# A nanobody against a Planctomycetia helix-turn-helix domain protein

The target is a helix-turn-helix domain protein from Planctomycetia.

Target sequence: MFEKHGFGGQLRKARLNQGYSLRTFAKMIDVSSTYLSQVEQQKFPPVTASRAARIAEILGDDPDFWIGLADRIPEDLEPIIRRHPTTMPALIRVAGQLSDDELVDAISDVQARCNGSHALVGGEPK

Starting nanobody, numbered sequentially along the chain: EVQLVESGGGLVQAGESLRLSCAASGSRLVFLQQGWYRQPPGKQREGVAAITFLGKTTYAESVKGRFAISKANAKNTVYLQMNSLRPEDTAVYYCKVLTSRGSYWGQGTQVTVSS

The predicted pose of the binder on its target:
């Protein structure tokens, strides 16, 4: 039961829900069936970030879920932080104290500001 | 725990349209992604369309230009507009939501497209 929430357990559940055999899925992500079996049984660590993104693509899932479950950070976040090297880390540290529900509300508020300003790309904020 | 209820399936003629809905209820969760899958008769379940929390959409090649996914966050509902339906679109259509705890699936709704 508890193993079902880890990377391997979630992967096995998702693969089976979409009807993929172990052999077929292993081929699609370019690994051996033995390796995939060991990952799903959580005897091996989660896959690399690039393989997690490939898994997400095959399953039709947001890559952030599988990359995060593999204990990695999506690669596109680093340039965003570098563009705002003091304020973005501060925002992340403050927001990191929020609950999941509070984070949802905060994200919605930020999106509303972006939309209400007619997007910042090529425009002036209000 | 999340419960999903699909609606809007049925029998239609080729070339017609249907709109599927999937309403989510239960504990408040962040829906990282909502999507539609289908299982044609005798075939594996396959992805059809997905929309992320931030609104990015993806589609299977076979449905691009004909199907459109959208969501209404206030109603915890995801929609699939299916236009120019073909007999090969005949399948059981399943709603799926992806949360931080994993995915949840609906029970499915039958879509049958006759020629």
């Amino acid at each position: 039961m508890f193993e079902k929430h880890g990377f391997g357990g979630q992967l096995r559940k998702a693969r089976l829900n979409q009807g993929y055999s172990l052999r077929t899925f292993a081929k699609m992500i370019d690994v051996s069936s033995t390796y995939l079996s060991q990952v799903e049984q959580q005897k091996f660590p989660p896959v690399t970030a690039s393989r997690a993104a490939r898994i997400a693509e095959i399953l039709g899932d947001d890559p952030d879920f599988w990359i995060g479950l593999a204990d990695r950070i999506p690669e596109d976040l680093e340039p965003i932080i570098r563009r705002h090297p003091t304020t973005m880390p501060a925002l992340i540290r403050v927001a990191g104290q929020l609950s999941d529900d509070e984070l949802v509300d905060a994200i919605s508020d930020v999106q509303a500001r972006c939309n209400g300003s007619h997007a910042l790309v090529g425009g002036e904020p209000k | 725990e999340v419960q999903l209820v699909e609606s809007g399936g049925g029998l239609v003629q080729a070339g017609e349209s249907l709109r599927l809905s999937c309403a989510a209820s239960g504990s408040r969760l962040v829906f990282l992604q909502q999507g539609w899958y289908r299982q044609p008769p005798g075939k594996q379940r396959e992805g059809v369309a997905a929309i992320t929390f931030l609104g990015k959409t993806t589609y299977a090649e076979s449905v691009k230009g004909r199907f459109a996914i959208s969501k209404a966050n206030a109603k915890n509902t995801v929609y699939l507009q299916m236009n120019s339906l073909r007999p090969e679109d005949t399948a059981v259509y399943y709603c799926k939501v992806l949360t931080s705890r994993g995915s949840y699936w609906g029970q499915g709704t039958q879509v049958t497209v006759s020629s």

Every structure and effect described here comes from computational prediction, not from measurement.

## CDR3 and CDR1 beside the target's aspartates

The first candidate carries S100P in the binder's CDR3, where Ser100 only grazes target Phe65 and Asp100. The modelled interaction gets stronger. Pro100 touches the same residues just as lightly, so contacts do not explain the gain. Proline restricts the backbone and may steady the loop. This candidate becomes the running best.

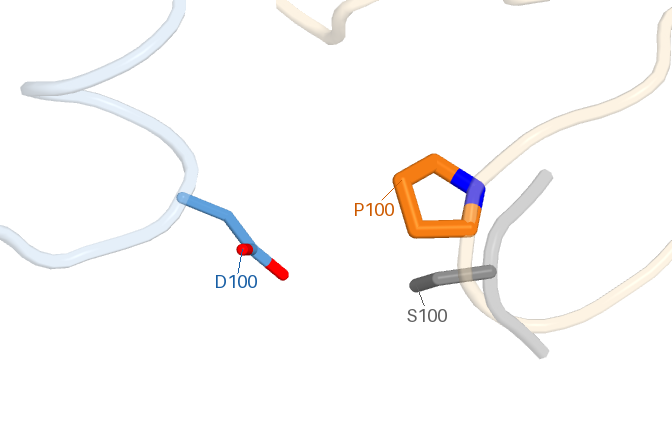
S100P near target Asp100, with the old side chain gray, the new one orange and target residues blue. Each close-up shows one of several predicted models, with close polar atoms joined by dashes; the discussion ignores those that don't recur across predictions.

R28S changes CDR1, where binder Arg28 forms a salt bridge with target Asp105. The modelled interaction becomes much weaker, and the binder cannot be placed with confidence. Serine is short and neutral, so losing the charge pair is the likely cause. Arg28 stays.

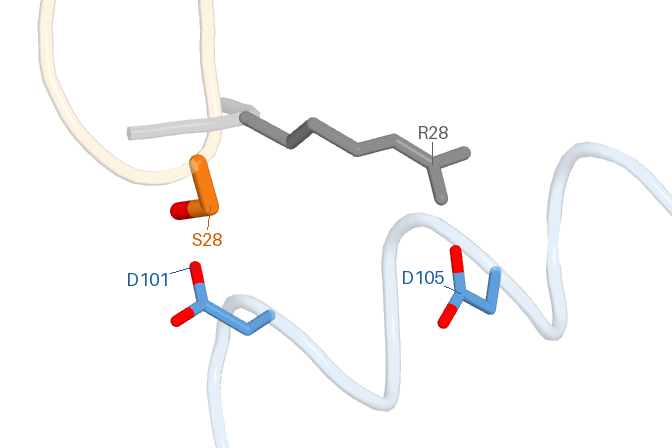
R28S laid onto the earlier pose, with target Asp101 and Asp105.

## Around target Asp61 and Phe65

T52R/K96N alters two binder loops. Thr52 in CDR2 brushes target Asp62, while Lys96 in CDR3 forms a salt bridge with target Asp61. The result is a far weaker modelled interaction, with no reliable pose, and both substitutions are dropped. Asparagine cannot replace lysine's charge, and arginine may crowd threonine's small site, but the two effects cannot be separated.

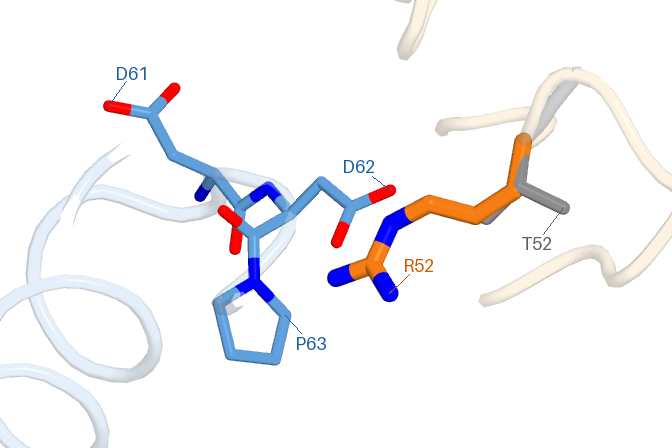
T52R laid onto the earlier pose, with target Asp61, Asp62 and Pro63.

Next comes L98R. Binder Leu98, in CDR3, packs against target Asp61, Asp62 and Phe65. The modelled interaction weakens sharply, leaving the pose uncertain. Arginine might seem a natural partner for aspartates, but this site probably depends on the close fit of a nonpolar side chain against the phenylalanine ring.

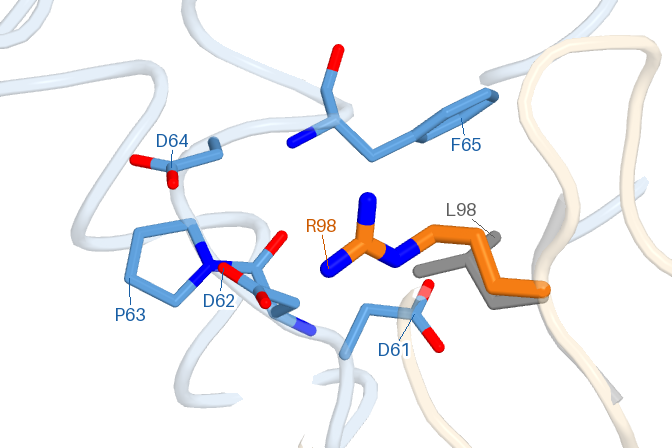
L98R laid onto the earlier pose, with target residues Asp61 through Phe65.

R101N replaces a CDR3 arginine that makes only glancing contact with target Gln10. The strength of the modelled interaction is about the same. Asn101 hydrogen-bonds to Gln10 through its backbone, which needs no particular side chain and may explain the tolerance. The running best keeps Arg101.

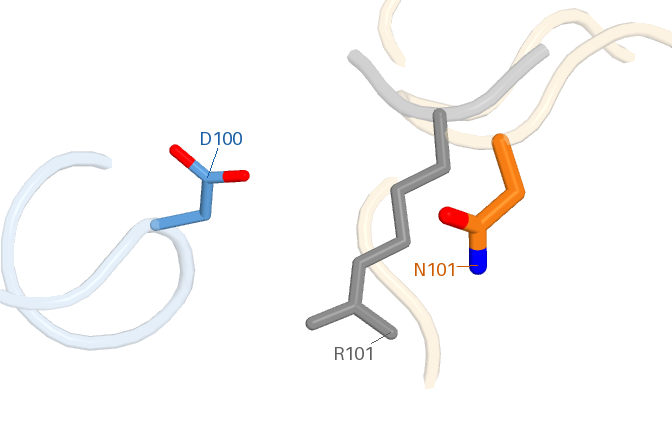
R101N, shown with target Asp100.

L98F puts an aromatic ring in place of the binder leucine lying against target Asp61, Asp62 and Phe65. Here the modelled interaction is much weaker, and no dependable pose emerges. Nonpolar character alone is apparently insufficient, since a broad, rigid ring may not fit the space leucine occupies.

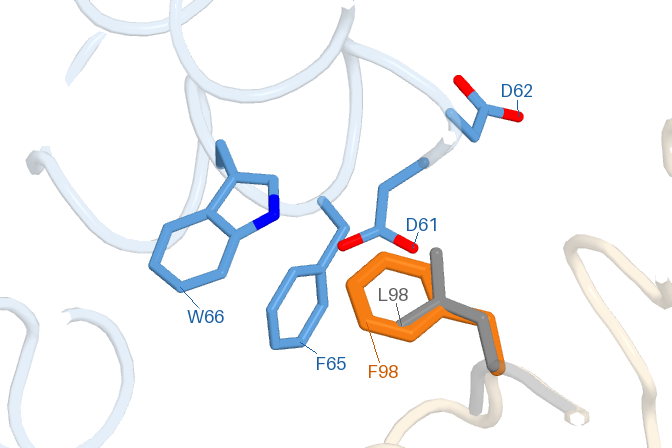
L98F laid onto the earlier pose, with target Asp61, Asp62, Phe65 and Trp66.

In F53V/L98G, two binder side chains shrink: Phe53 in CDR2, which rests on target Ile107, and Leu98 beside target Phe65. This candidate gives a far weaker modelled interaction and an unresolved pose. Glycine removes leucine's packing surface and loosens the backbone, while valine shortens the reach of CDR2. Either could contribute, and neither is kept.

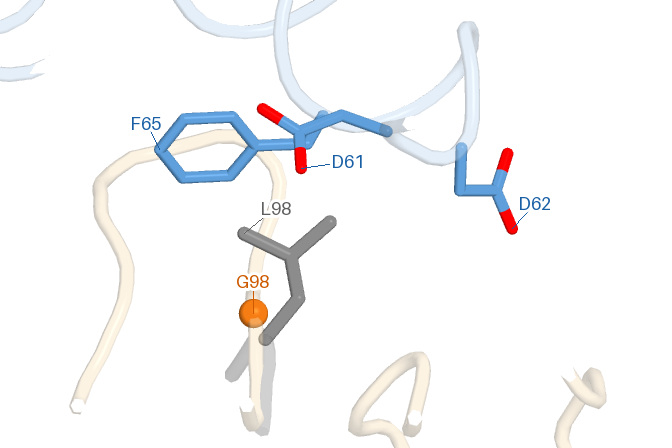
L98G laid onto the earlier pose, with target Asp61, Asp62 and Phe65.

## CDR2 and the neighbouring loops

Q33P/F53Y combines changes in CDR1 and CDR2. Binder Gln33 hydrogen-bonds to the backbone of target Gly60 and Asp62 and packs against Asp61 and Asp62, while binder Phe53 contacts target Ile107. The modelled interaction gets much weaker, with no trustworthy placement. Proline lacks glutamine's hydrogen-bonding amide, and tyrosine brings a hydroxyl to a nonpolar patch. The pair does not reveal which matters more, and both are discarded.

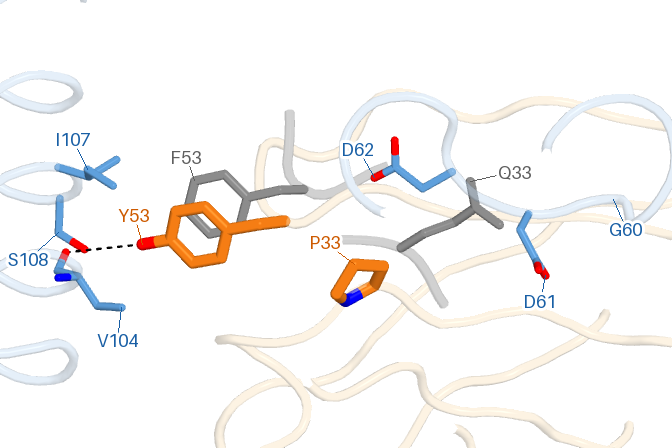
Q33P/F53Y, with target Gly60, Asp61, Asp62, Val104, Ile107 and Ser108.

L54Y enlarges the binder's CDR2 residue Leu54, which packs against target Gln111. A much weaker modelled interaction follows, and the pose is no longer confident. The larger ring may be hard to accommodate beside the target helix without disturbing the rest of the binder's fit.

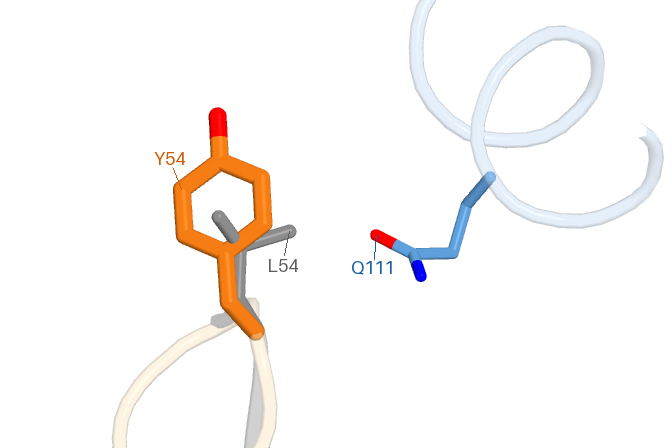
L54Y laid onto the earlier pose, with target Gln111.

With T99M, the change falls on a CDR3 threonine that scarcely reaches target Phe65. The modelled interaction is essentially unchanged. Met99 also only skims Phe65, so the longer neutral side chain seems to find nothing more to pack against. Thr99 remains.

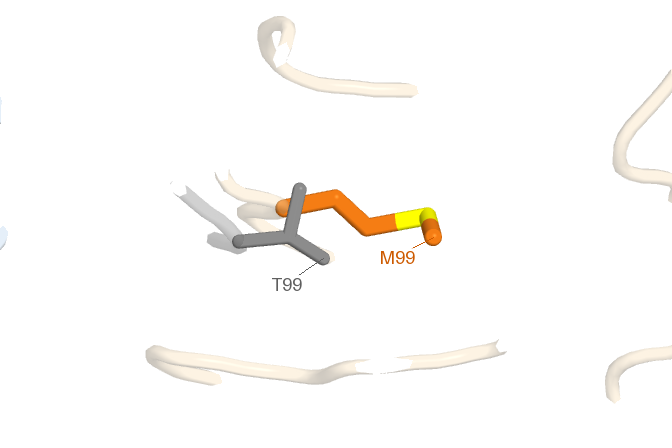
T99M, with no target residue close enough to be drawn.

L54V/K96R makes two chemically conservative substitutions, at the binder leucine touching target Gln111 and the binder lysine paired with target Asp61. The modelled interaction weakens greatly, and the pose becomes unreliable. Valine has less reach than leucine, and arginine presents its charge on a bulkier, flatter group than lysine does. Either mismatch could be responsible, so the running best retains both original residues.

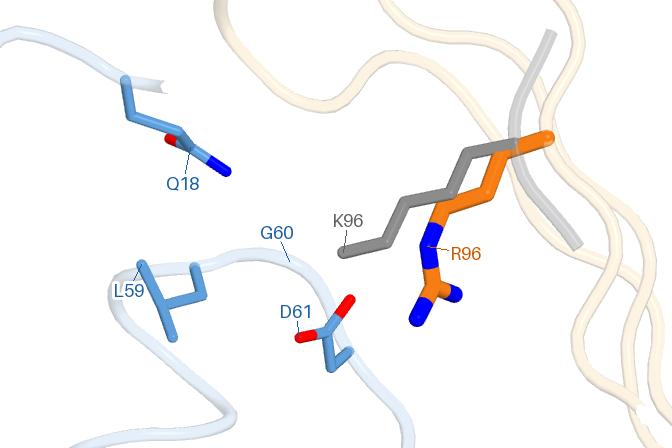
K96R, with target Gln18, Leu59, Gly60 and Asp61.

L98A trims binder Leu98, the partner of target Asp61, Asp62 and Phe65, to a methyl group. The modelled interaction is far weaker, and the binder has no well-defined placement. Alanine probably leaves a gap. Together with the arginine and phenylalanine results, this suggests a site sensitive to both too much and too little bulk.

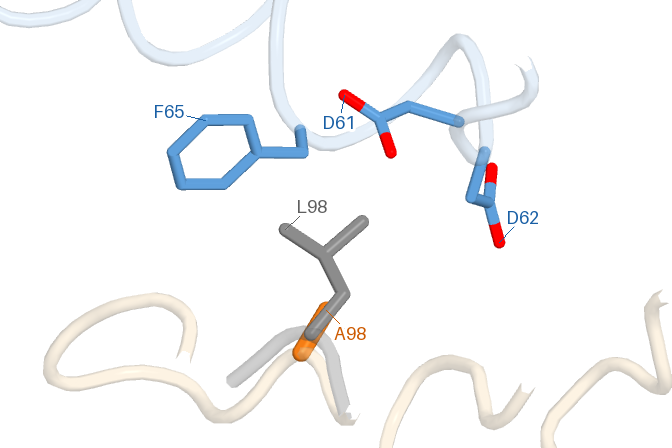
L98A laid onto the earlier pose, with target Asp61, Asp62 and Phe65.

F53L exchanges the CDR2 ring that lies on target Ile107 for a branched aliphatic side chain. The modelled interaction gets much stronger. Leu53 packs against target Val104, one helical turn from Ile107. Leucine probably settles onto this nonpolar face better than the ring does. Valine and tyrosine were tried here only alongside other substitutions, so their own effects remain unknown. The running best now carries S100P/F53L.

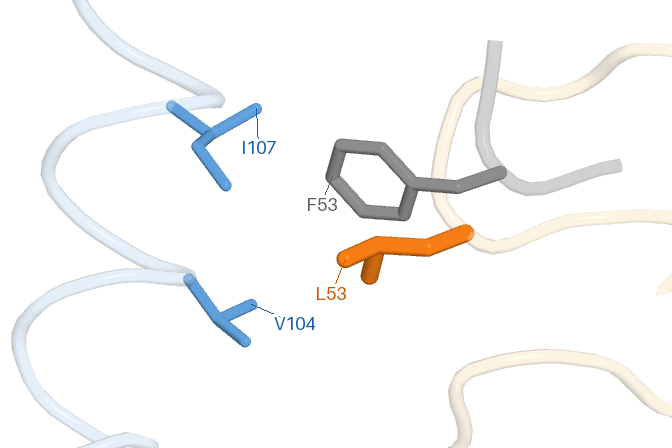
F53L, with target Val104 and Ile107.

## The rim and the centre of the interface

T99R introduces a positive charge where binder Thr99 lightly touches target Phe65. This makes the modelled interaction much weaker. Arg99 still only grazes Phe65, and elsewhere the binder's framework Gln44 loses its packing against target Tyr20. The local contacts offer no explanation. Since methionine was tolerated in the earlier background, charge or a shift in the loop is a more plausible cause than length alone. Thr99 is retained.

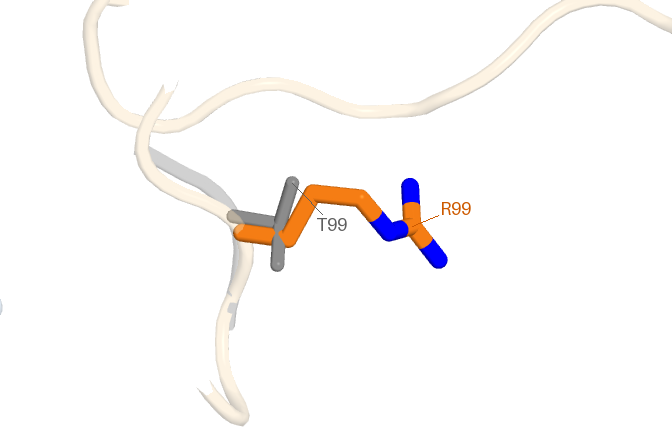
T99R, with no target residue near enough to be shown.

F31I/T57I changes binder Phe31 in CDR1 and Thr57 in CDR2, neither of which has a steady contact with the target. The modelled interaction strengthens. Neither isoleucine makes a steady contact either, and binder Val30 loses its packing against target Val104, so the contacts do not account for the gain. An indirect effect on loop shape is possible, but neither substitution can be credited alone. Both join the running best.

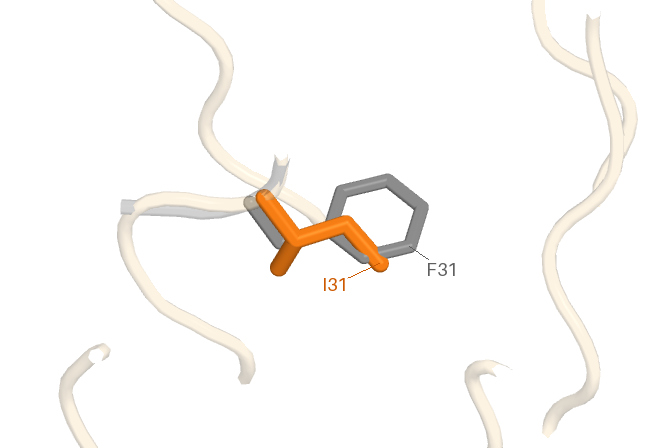
F31I, with no target residue within drawing range.

L54Y is now tried on this running best, in which binder Leu54 only brushes target Ile107 and Gln111. The modelled interaction gets weaker. Tyr54 packs against and hydrogen-bonds to target Asp62, its backbone hydrogen-bonds to target Gln111, and binder Leu53 gains packing on target Ile107. However, binder Gln44 loses target Tyr20, and binder Lys96 loses its hydrogen bond to target Gln18. Accommodating the ring may shift the binder, so that local gains cost contacts elsewhere. Leu54 stays.

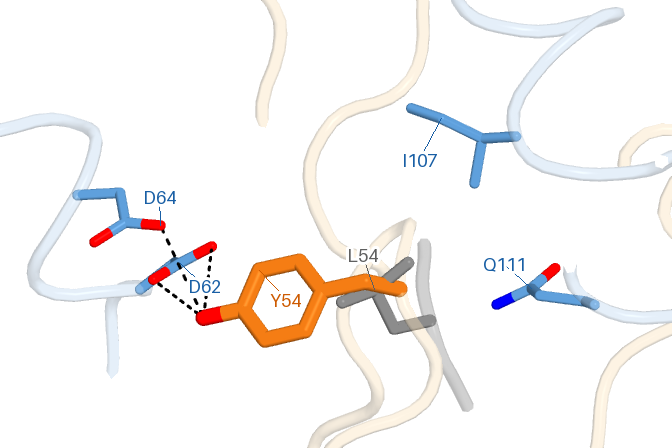
L54Y, with target Asp62, Asp64, Ile107 and Gln111.

L98V shortens the binder leucine that now packs against target Asp61 and Phe65. The modelled interaction becomes far weaker. The binder adopts a different pose, with Val98 against target Asp62 instead. Valine branches closer to the backbone and probably cannot fill the same space, consistent with a need for leucine's particular shape. The running best is unchanged.

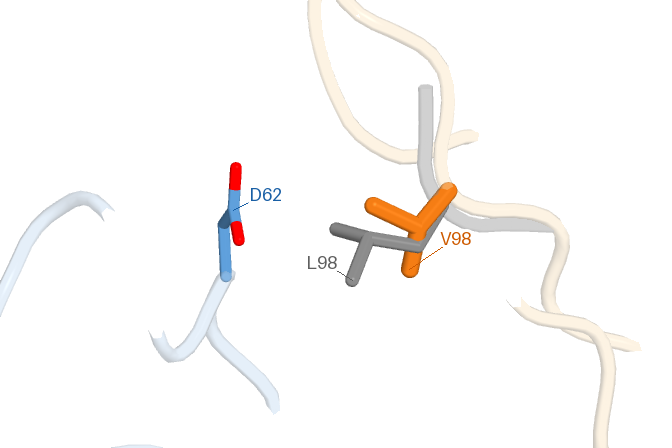
L98V with the old binder laid onto the new pose, showing target Asp62.

## What the target wants from a binder

The best design overall carries F31I/F53L/T57I/S100P. Its modelled interaction is much stronger than that of the starting nanobody, and its interface is predicted with confidence.

Final sequence: EVQLVESGGGLVQAGESLRLSCAASGSRLVILQQGWYRQPPGKQREGVAAITLLGKITYAESVKGRFAISKANAKNTVYLQMNSLRPEDTAVYYCKVLTPRGSYWGQGTQVTVSS

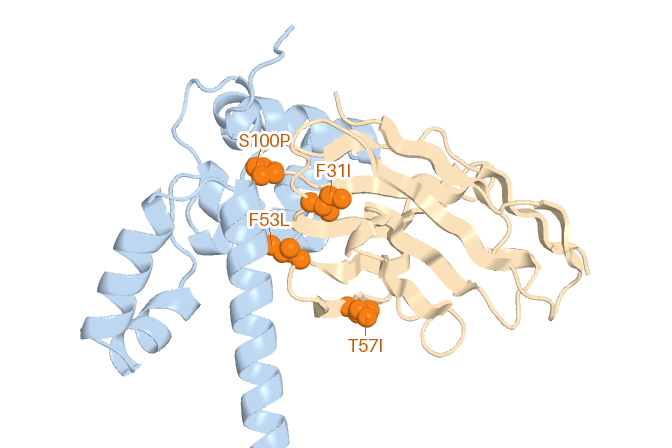
The final complex, with the target pale blue, the binder pale orange and side chains that differ from the start as orange spheres.

The predictions favor a close fit around target residues Leu59 to Asp62 and nearby Phe65. Binder Gln33 hydrogen-bonds to the backbone of target Gly60 and Asp62, and framework Tyr37 to that of target Leu59 and Gly60. Binder Lys96 supplies a positive charge for target Asp61 and a hydrogen bond to target Gln18. Gln33 and Lys96 were changed only in pairs and Tyr37 never, so their case rests largely on these contacts. The evidence is clearest for binder Leu98, against target Asp61 and Phe65: every replacement tried greatly weakens the modelled interaction.

On the target helix bearing Val104, the predictions favor medium-sized aliphatic side chains in CDR2, with leucine over phenylalanine at 53 and over tyrosine at 54. Nearby, binder Val30 ends up against target Asp100 and Asp101. Arginine is preferred to serine at binder position 28, although its salt bridge is not among the final contacts.

Along the other edge, binder Gln44 contacts target Gln18 and Tyr20, and binder Trp105 packs against target Asn17 and Gln18. Binder position 101 reaches target Gln10 through its backbone and accepts arginine or asparagine. Pro100 and the Ile31/Ile57 pair are favored despite little direct contact.

The predictions argue against resizing Leu98, placing tyrosine at 54, or putting arginine at 98 or 99 simply because the target has acidic residues nearby. They favor side chains that fit their own site while preserving contacts across the whole interface.